The target was ABC transporter G family member 3 (ABCG3) from Arabidopsis thaliana, and the sequence used may represent a single domain of it. The site combined a helical surface rich in leucine and tyrosine with neighbouring loops that mixed polar and hydrophobic side chains.

Target sequence: IAWKDLTVTMKGKRKYSDKVVKSSNGYAFPGTMTVIMGPAKSGKSTLLRALAGRLPPSAKMYGEVFVNGSKSHMPYGSYGFVERETQLIGSLTVREFLYYSALLQLPGFLFQKRSVVEDAIQAMSLSDYANKLIGGHCYMKGLRSGERRRVSIARELVMRPHILFIDEPLYHLDSVSALLMMVTLKKLASMGCTLVFTIYQSSTEVFGLFDRICLLSNGNTLFFGETLACLQHFSNAGFPCPI

Starting design, a 91-residue minibinder: SPEEALEDLQELARKIMRLTRELFRALLLAKQGDPEEALRKIEDLERKIEELEDEIGKYSPLTAKHLREQVEKLREWIEYIRKLIEELLRE

Predicted complex (target, then binder):
Amino acid sequence: IAWKDLTVTMKGKRKYSDKVVKSSNGYAFPGTMTVIMGPAKSGKSTLLRALAGRLPPSAKMYGEVFVNGSKSHMPYGSYGFVERETQLIGSLTVREFLYYSALLQLPGFLFQKRSVVEDAIQAMSLSDYANKLIGGHCYMKGLRSGERRRVSIARELVMRPHILFIDEPLYHLDSVSALLMMVTLKKLASMGCTLVFTIYQSSTEVFGLFDRICLLSNGNTLFFGETLACLQHFSNAGFPCPI
Amino acid sequence: SPEEALEDLQELARKIMRLTRELFRALLLAKQGDPEEALRKIEDLERKIEELEDEIGKYSPLTAKHLREQVEKLREWIEYIRKLIEELLRE
């Protein structure tokens, strides 16, 4: 996937438009992890949604998005999109939730949904949790935030997407859980899934796992390139890349 | 007693879990070729949910907030799945 001169405006309440993403360019190669980084209100979530064709009705996109060299939006079903907060069913086990999610999303004669579910469980390092209740709040003990986040991603994997967009995969995770998430996502990418996701900030250990960085500030792309080039660029300026 | 109330609330949560599983079993039954029986099971689920809501209603809104949210989610899933099964019957 690639984007060229991508601008996104948001309709204001008084009929004026604010530019949230300003003439952004970039690309993500198959089977790699491309990260959109930036502080709050940098435009990273808006850029992610623009690439996925998931902009709200109040937003307008200008510029071009290319998938495999073609000027086209991605067809529904060829990609996954993981929201920052995903609704899970706490009354089900992890395996049950993924199985019924597959049953709802896949066409009717596919009785062999077990392999898709088991692949997703393995891919997201959920094997030890597969028979545990997702749970949630006051009266039902359940998964911790790291496991819950991996379940929300696994839910999208049952569709076997070629490209996976994830809004803040590290949202509300402690440092150990965040590292596990990134190692897991790196392995998933190496198996052929193209990953594009947003991150507010990362530790040095996590940062080293990214293949490419799109650094945003106030809608502007400050850097786009390989992670090593990003480290050298900011090291020459006397600053590490954002943490 | 507070311990009895907590145990009762935990049992209500377990009932919500069982009803949720029954719903998805009904969906499976419909996809396996018996959507009429699946709809009958959903009608039975709706009765059980009404009884469950009455039991939850014995508690203050603050105490039962989570359980009410879970029942509302279950009702949304029931409506969604019922419509899917009804479409299968029209085919």
């Amino acid at each position: 996937i690639a984007w060229k001169d991508l601008t996104v405006t948001m309709k204001g309440k008084r009929k004026y438009s604010d530019k949230v993403v300003k003439s952004s360019n970039g690309y993500a190669f198959p089977g790699t992890m491309t990260v959109i980084m930036g502080p709050a209100k940098s435009g990273k979530s808006t850029l992610l949604r623009a690439l996925a064709g998931r902009l709200p009705p109040s937003a307008k996109m200008y510029g071009e998005v290319f998938v495999n060299g073609s000027k086209s939006h991605m067809p529904y079903g060829s990609y996954g999109f993981v929201e920052r907060e995903t609704q899970l069913i706490g009354s089900l086990t992890v395996r049950e939730f993924l199985y019924y999610s597959a049953l709802l999303q896949l066409p009717g004669f596919l009785f062999q949904k077990r392999s898709v579910v088991e692949d997703a469980i393995q891919a997201m390092s959920l094997s030890d949790y597969a028979n545990k209740l997702i749970g949630g709040h006051c009266y039902m003990k359940g998964l911790r935030s790291g496991e819950r986040r991996r379940v929300s991603i696994a839910r999208e994997l049952v569709m076997r997407p070629h490209i996976l967009f994830i809004d803040e995969p590290l949202y509300h995770l402690d440092s150990v859980s965040a590292l596990l998430m990134m190692v897991t996502l790196k392995k998933l990418a190496s198996m052929g899934c193209t990953l594009v996701f947003t991150i507010y900030q990362s530790s040095t250990e996590v940062f080293g796992l990214f293949d490419r960085i799109c650094l945003l500030s106030n809608g502007n792309t400050l850097f786009f390139g390989e992670t090593l080039a990003c480290l050298q660029h900011f090291s020459n300026a006397g600053f590490p890349c954002p943490i | 007693s507070p311990e009895e109330a907590l145990e009762d609330l935990q049992e209500l949560a377990r009932k919500i879990m069982r009803l949720t599983r029954e719903l998805f079993r009904a969906l499976l039954l419909a996809k396996q070729g018996d959507p009429e029986e699946a709809l009958r099971k959903i009608e039975d689920l709706e009765r059980k949910i009404e009884e469950l809501e009455d039991e939850i209603g014995k508690y203050s809104p603050l105490t039962a907030k989570h359980l009410r949210e879970q029942v509302e989610k279950l009702r949304e899933w029931i409506e969604y799945i019922r419509k899917l099964i009804e479409e299968l019957l029209r085919e």

Nothing was measured at the bench: the structures and outcomes described here were all computed predictions.

In the starting complex, the binder's first helix ran across the site. Its L6, L9 and A13 met the target loop carrying Y139 and M140, its M17 and T20 lay around target S91, and its R21 formed a salt bridge with target E96. Farther along, binder F24 rested against target I89, L92 and Y100, while binder L27, L28 and K31 gathered around target L103. The third helix contributed T63, H66 and L67 at the loop end, and W77 and Y80 near target L104. Each replacement below was made in the binder and compared with the incumbent, the best design up to that point.

The first trial, W77->V in the third helix, was predicted to be damaging. The tryptophan had lain against target I89 and L104, and with valine in its place the model could not settle on a reliable placement of the binder. There were therefore no new contacts to interpret, but a small branched side chain probably could not cover the hydrophobic surface that the indole had spanned. W77 was retained.

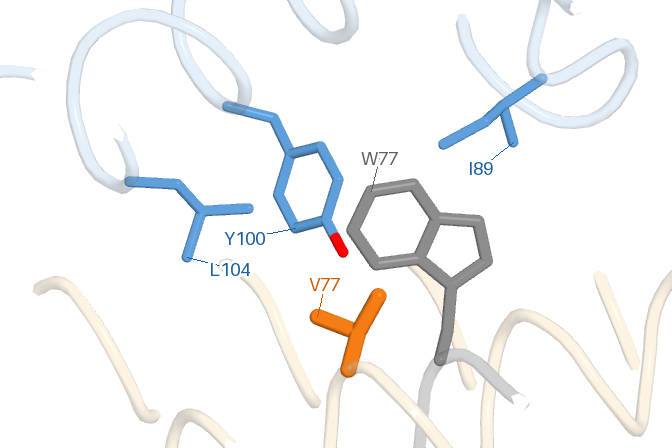
Binder W77->V, with the old side chain in gray, the new one in orange, and target I89, Y100 and L104 in blue. Dashes in these pictures mark polar contacts in a single prediction; the description keeps to bonds found in a majority of the models.

Near the beginning of the first helix, L6->M was predicted to be tolerated, with no clear gain. Leucine had packed against target Y139, whereas methionine only grazed it. Binder A13 picked up a contact with that tyrosine, while binder T63 lost its backbone hydrogen bond to it. These and other small exchanges may have cancelled out, and the starting design remained the incumbent.

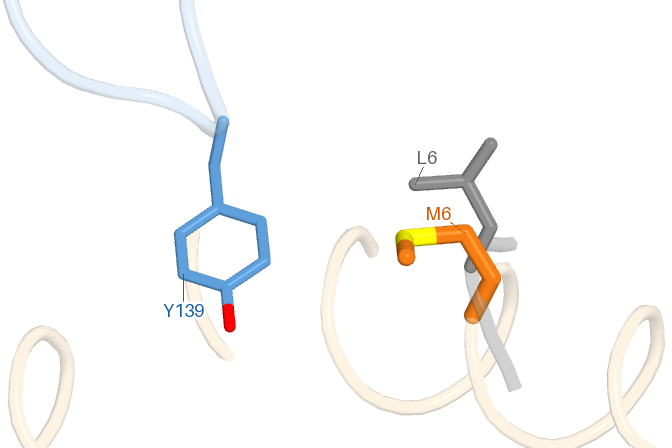
Binder L6->M beside target Y139.

Q70->E, in the third helix, made the design more likely to bind, by the model. Glutamine had only brushed target S91 and M140, but glutamate settled against target H137. Since the two side chains are almost the same size, the benefit plausibly came from a better polar pairing with the histidine. Although binder K31 lost its packing against target L103, this variant became the incumbent.

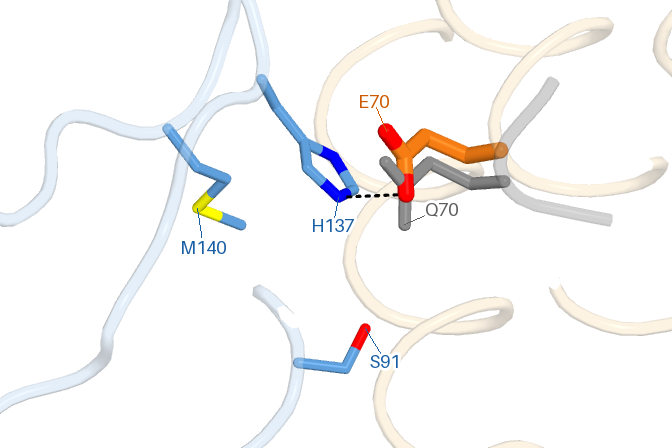
Binder Q70->E with target S91, H137 and M140.

With M17->W, midway along the first helix, the model found binding less likely. Methionine had touched target S91, L133 and M140; tryptophan kept S91 and M140 but exchanged L133 for target G90 and G135. Elsewhere, binder L6 came away from target Y139, and binder W77 from target L104. The bulky ring may have disturbed the seating of the binder at both ends, and it was not kept.

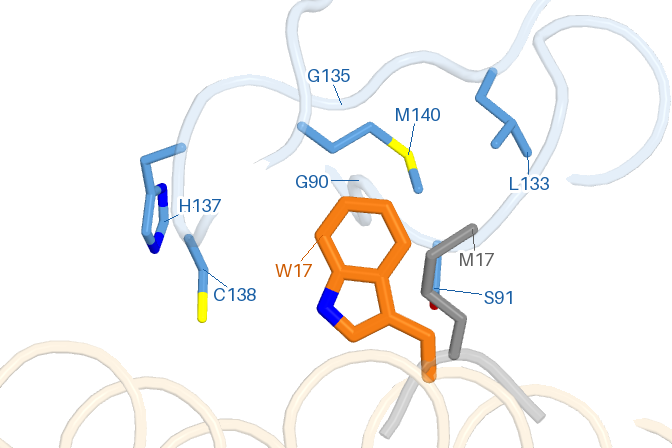
Binder M17->W among target G90, S91, L133, G135 and M140.

The next trial, E70->T, was predicted to be damaging. Threonine lay against target C138 and no longer met H137, and binder L6 lost its contact with target Y139. A short side chain that branches close to the backbone was probably ill placed to offer a polar group to the histidine, and threonine also tends to suit helices poorly. Glutamate stayed.

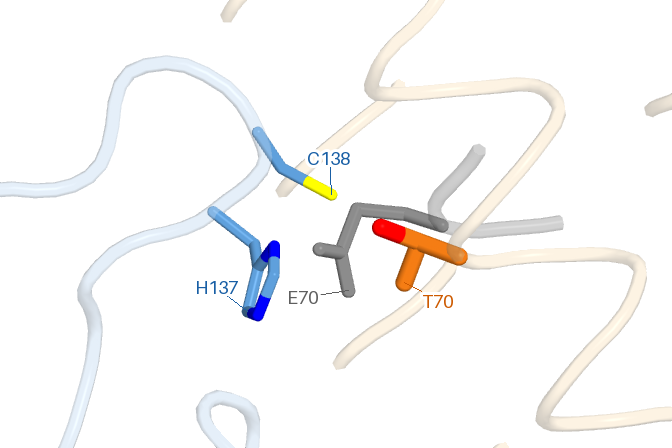
Binder E70->T near target H137 and C138.

M17->I was predicted to be advantageous. Isoleucine met the same target residues as methionine, S91, L133 and M140, and binder K31 regained its packing against target L103. The unchanged local contacts did not explain the gain, although a compact, less flexible hydrophobic side chain might fill the same space at a lower cost in mobility. I17 joined E70 in the incumbent.

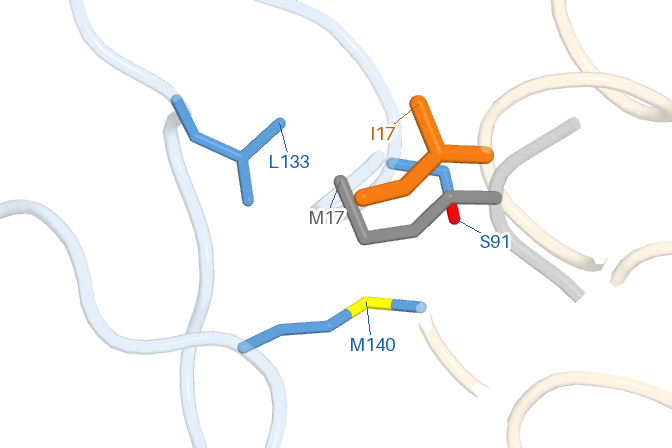
Binder M17->I with target S91, L133 and M140.

At the far end of the first helix, K31->M left the design about as likely to bind, by the model. Lysine had both leaned on target L103 and donated a hydrogen bond to its backbone, whereas methionine preserved only the packing. Nearby, binder L28 gained target L110, and binder Y80 took over from L27 against target L104. Hydrophobic contact may have made up for the missing bond, but without an improvement the incumbent kept K31.

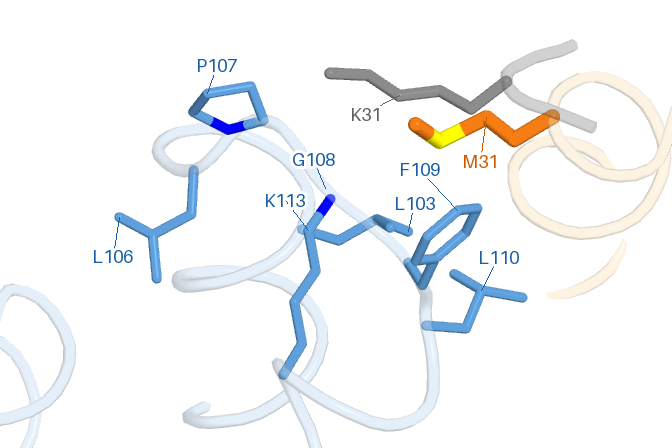
Binder K31->M alongside target L103, L110, K113 and neighbouring residues.

E70->K was predicted to be severely damaging. In the incumbent, glutamate by now formed a hydrogen bond with target H137 and packed against both H137 and M140. Lysine still touched the histidine but lost the bond and the methionine contact, and binder A13, I17 and L27 lost target M140, L133 and L103, respectively. Putting a long, positively charged donor where an acceptor had been seemed to unsettle much of the interface. A new hydrogen bond from binder K73 to target Q87 did not compensate, and the replacement was dropped.

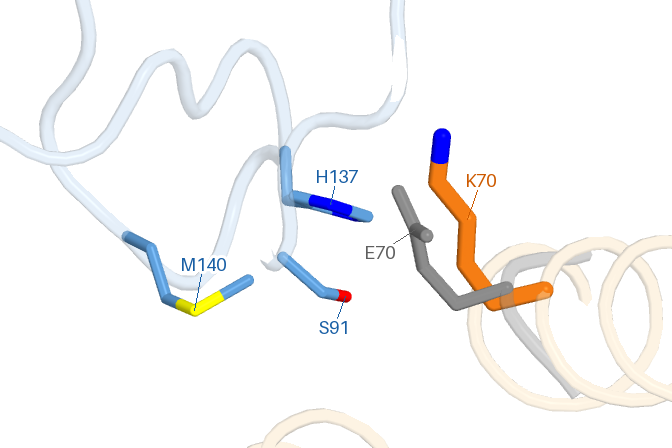
Binder E70->K with target S91, H137 and M140.

By the model, T20->W in the first helix made binding less likely. Threonine had sat against target S91 and L92, while tryptophan kept S91 and reached I89 in place of L92. Binder A13, I17 and L27 again lost contacts, which suggested that the helix lay too close to this loop to accept a large ring without shifting. T20 remained.

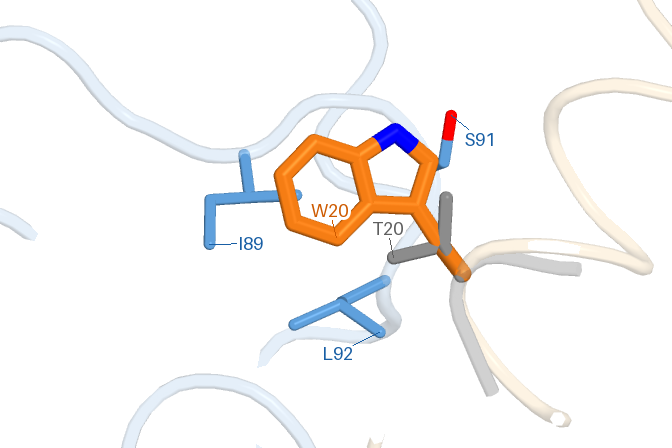
Binder T20->W beside target I89, S91 and L92.

In the third helix, L67->V was predicted to be tolerated. Leucine had rested on target Y139, but valine found no consistent partner and the binder shifted on the target. Binder L6 and Q10 gained target M140 and binder L9 moved from target Y139 to C138, while the hydrogen bond between binder E70 and target H137 disappeared. The altered arrangement apparently offset its own losses, and the incumbent was unchanged.

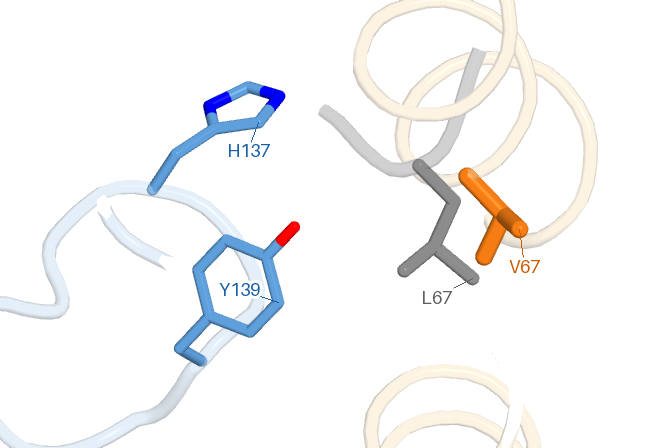
Binder L67->V with target H137 and Y139.

One helical turn earlier, T63->R gave a design more likely to bind, by the model. Both residues made a backbone hydrogen bond to target Y139, and no other contact changed, so the contacts offered no explanation. Arginine generally favors helices more than threonine does and may have steadied this segment, though that was only an inference. R63 was carried forward with I17 and E70.

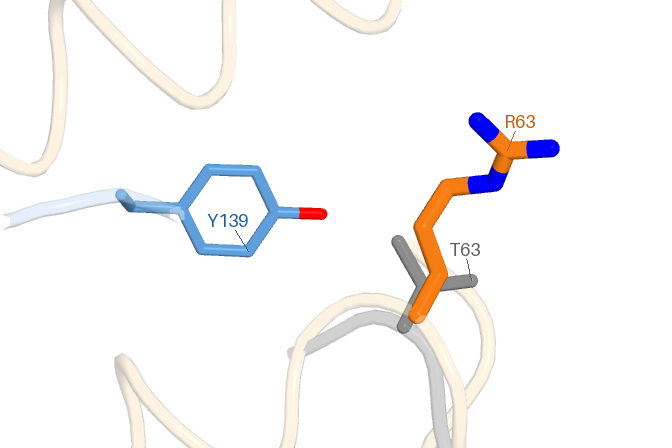
Binder T63->R next to target Y139.

L67->V was then tried on this new incumbent, where it was predicted to be damaging. This time valine kept the contact that leucine had made with target Y139, but the first helix rearranged its partners. Binder A13 lost target Y139 and M140, binder I16 moved from target M140 to H137, and binder Q10 and R14 gained contacts on that loop. The cost of shortening residue 67 thus seemed to depend on the surrounding sequence and on how the binder resettled. Leucine was kept.

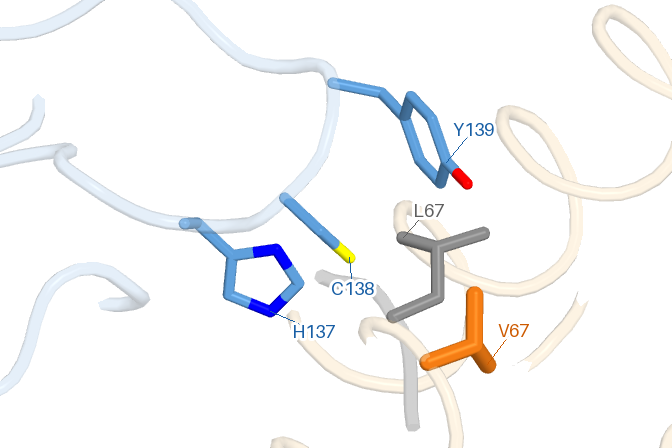
Binder L67->V with target H137, C138 and Y139.

E70->N was predicted to be tolerated, performing about as well as the incumbent. Asparagine preserved the hydrogen bond to target H137 and the contact with M140, though it no longer packed against the histidine. New hydrogen bonds to target S91 and Q87 came with some lost packing by binder F24 and W77. A negative charge therefore appeared dispensable at position 70. Given that glutamine had done less well than glutamate, the exact placement of the polar group probably mattered more. E70 stayed.

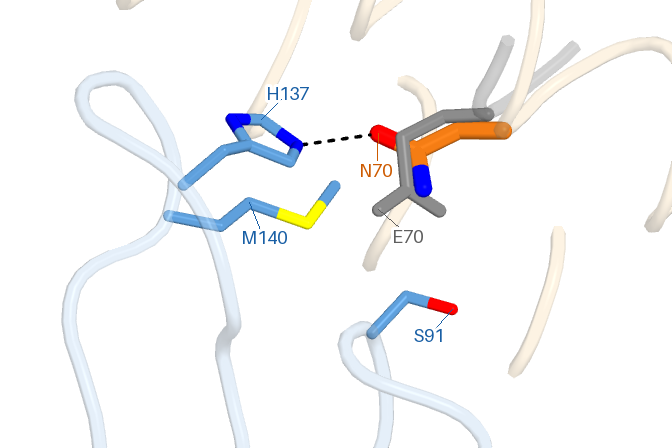
Binder E70->N near target S91, H137 and M140.

R25->V, in the first helix, left the design less likely to bind, by the model. Neither side chain made more than glancing contact with target Y100, so direct contacts did not account for the result. Binder L28 and K31, however, lost their packing against target L103, while binder Q32 gained target L110. Valine may have perturbed that part of the helix, and arginine was retained.

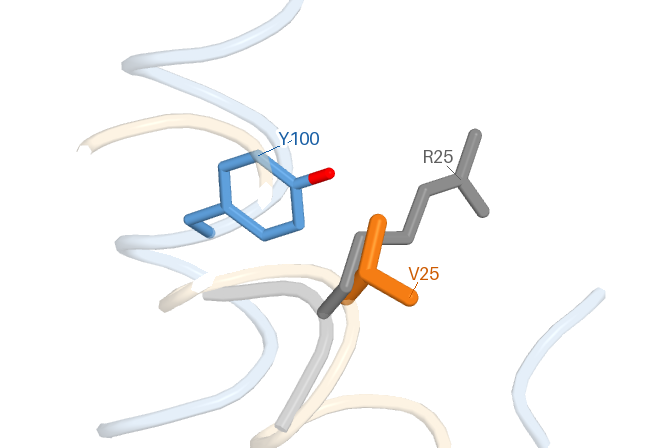
Binder R25->V beside target Y100.

The best design overall carried M17->I, T63->R and Q70->E. By the model it was far more likely to bind than the start, although its interface was predicted with only moderate confidence.

Final design: SPEEALEDLQELARKIIRLTRELFRALLLAKQGDPEEALRKIEDLERKIEELEDEIGKYSPLRAKHLREEVEKLREWIEYIRKLIEELLRE

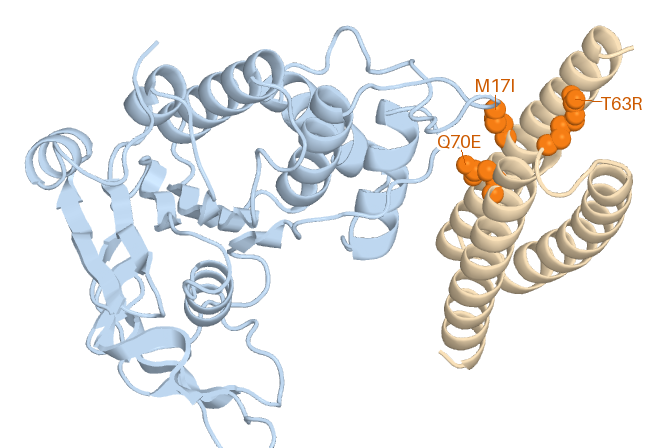
The whole final complex, with the target in pale blue, the binder in pale orange, and the side chains that differ from the start as orange spheres.

Taken together, the predictions favored a binder with an extended hydrophobic face. Its L6, L9, A13, I16 and L67 surrounded target Y139 and M140, while its F24, L27, L28 and the large aromatic W77 covered target I89, L92 and the helical patch around L103 and L104. Between these regions, the model preferred a compact hydrophobic residue at binder position 17 and the small threonine at 20, beside a salt bridge from binder R21 to target E96 that was never tested directly. Binder position 70 did best with a side chain placed to hydrogen-bond to target H137, either glutamate or asparagine. Arginine was favored at 25 and 63, possibly for the sake of the helices, and methionine was tolerated at 6 and 31. The predictions argued against tryptophan at 17 or 20, valine at 25 or 77, valine at 67 alongside R63, and threonine or, above all, lysine at 70.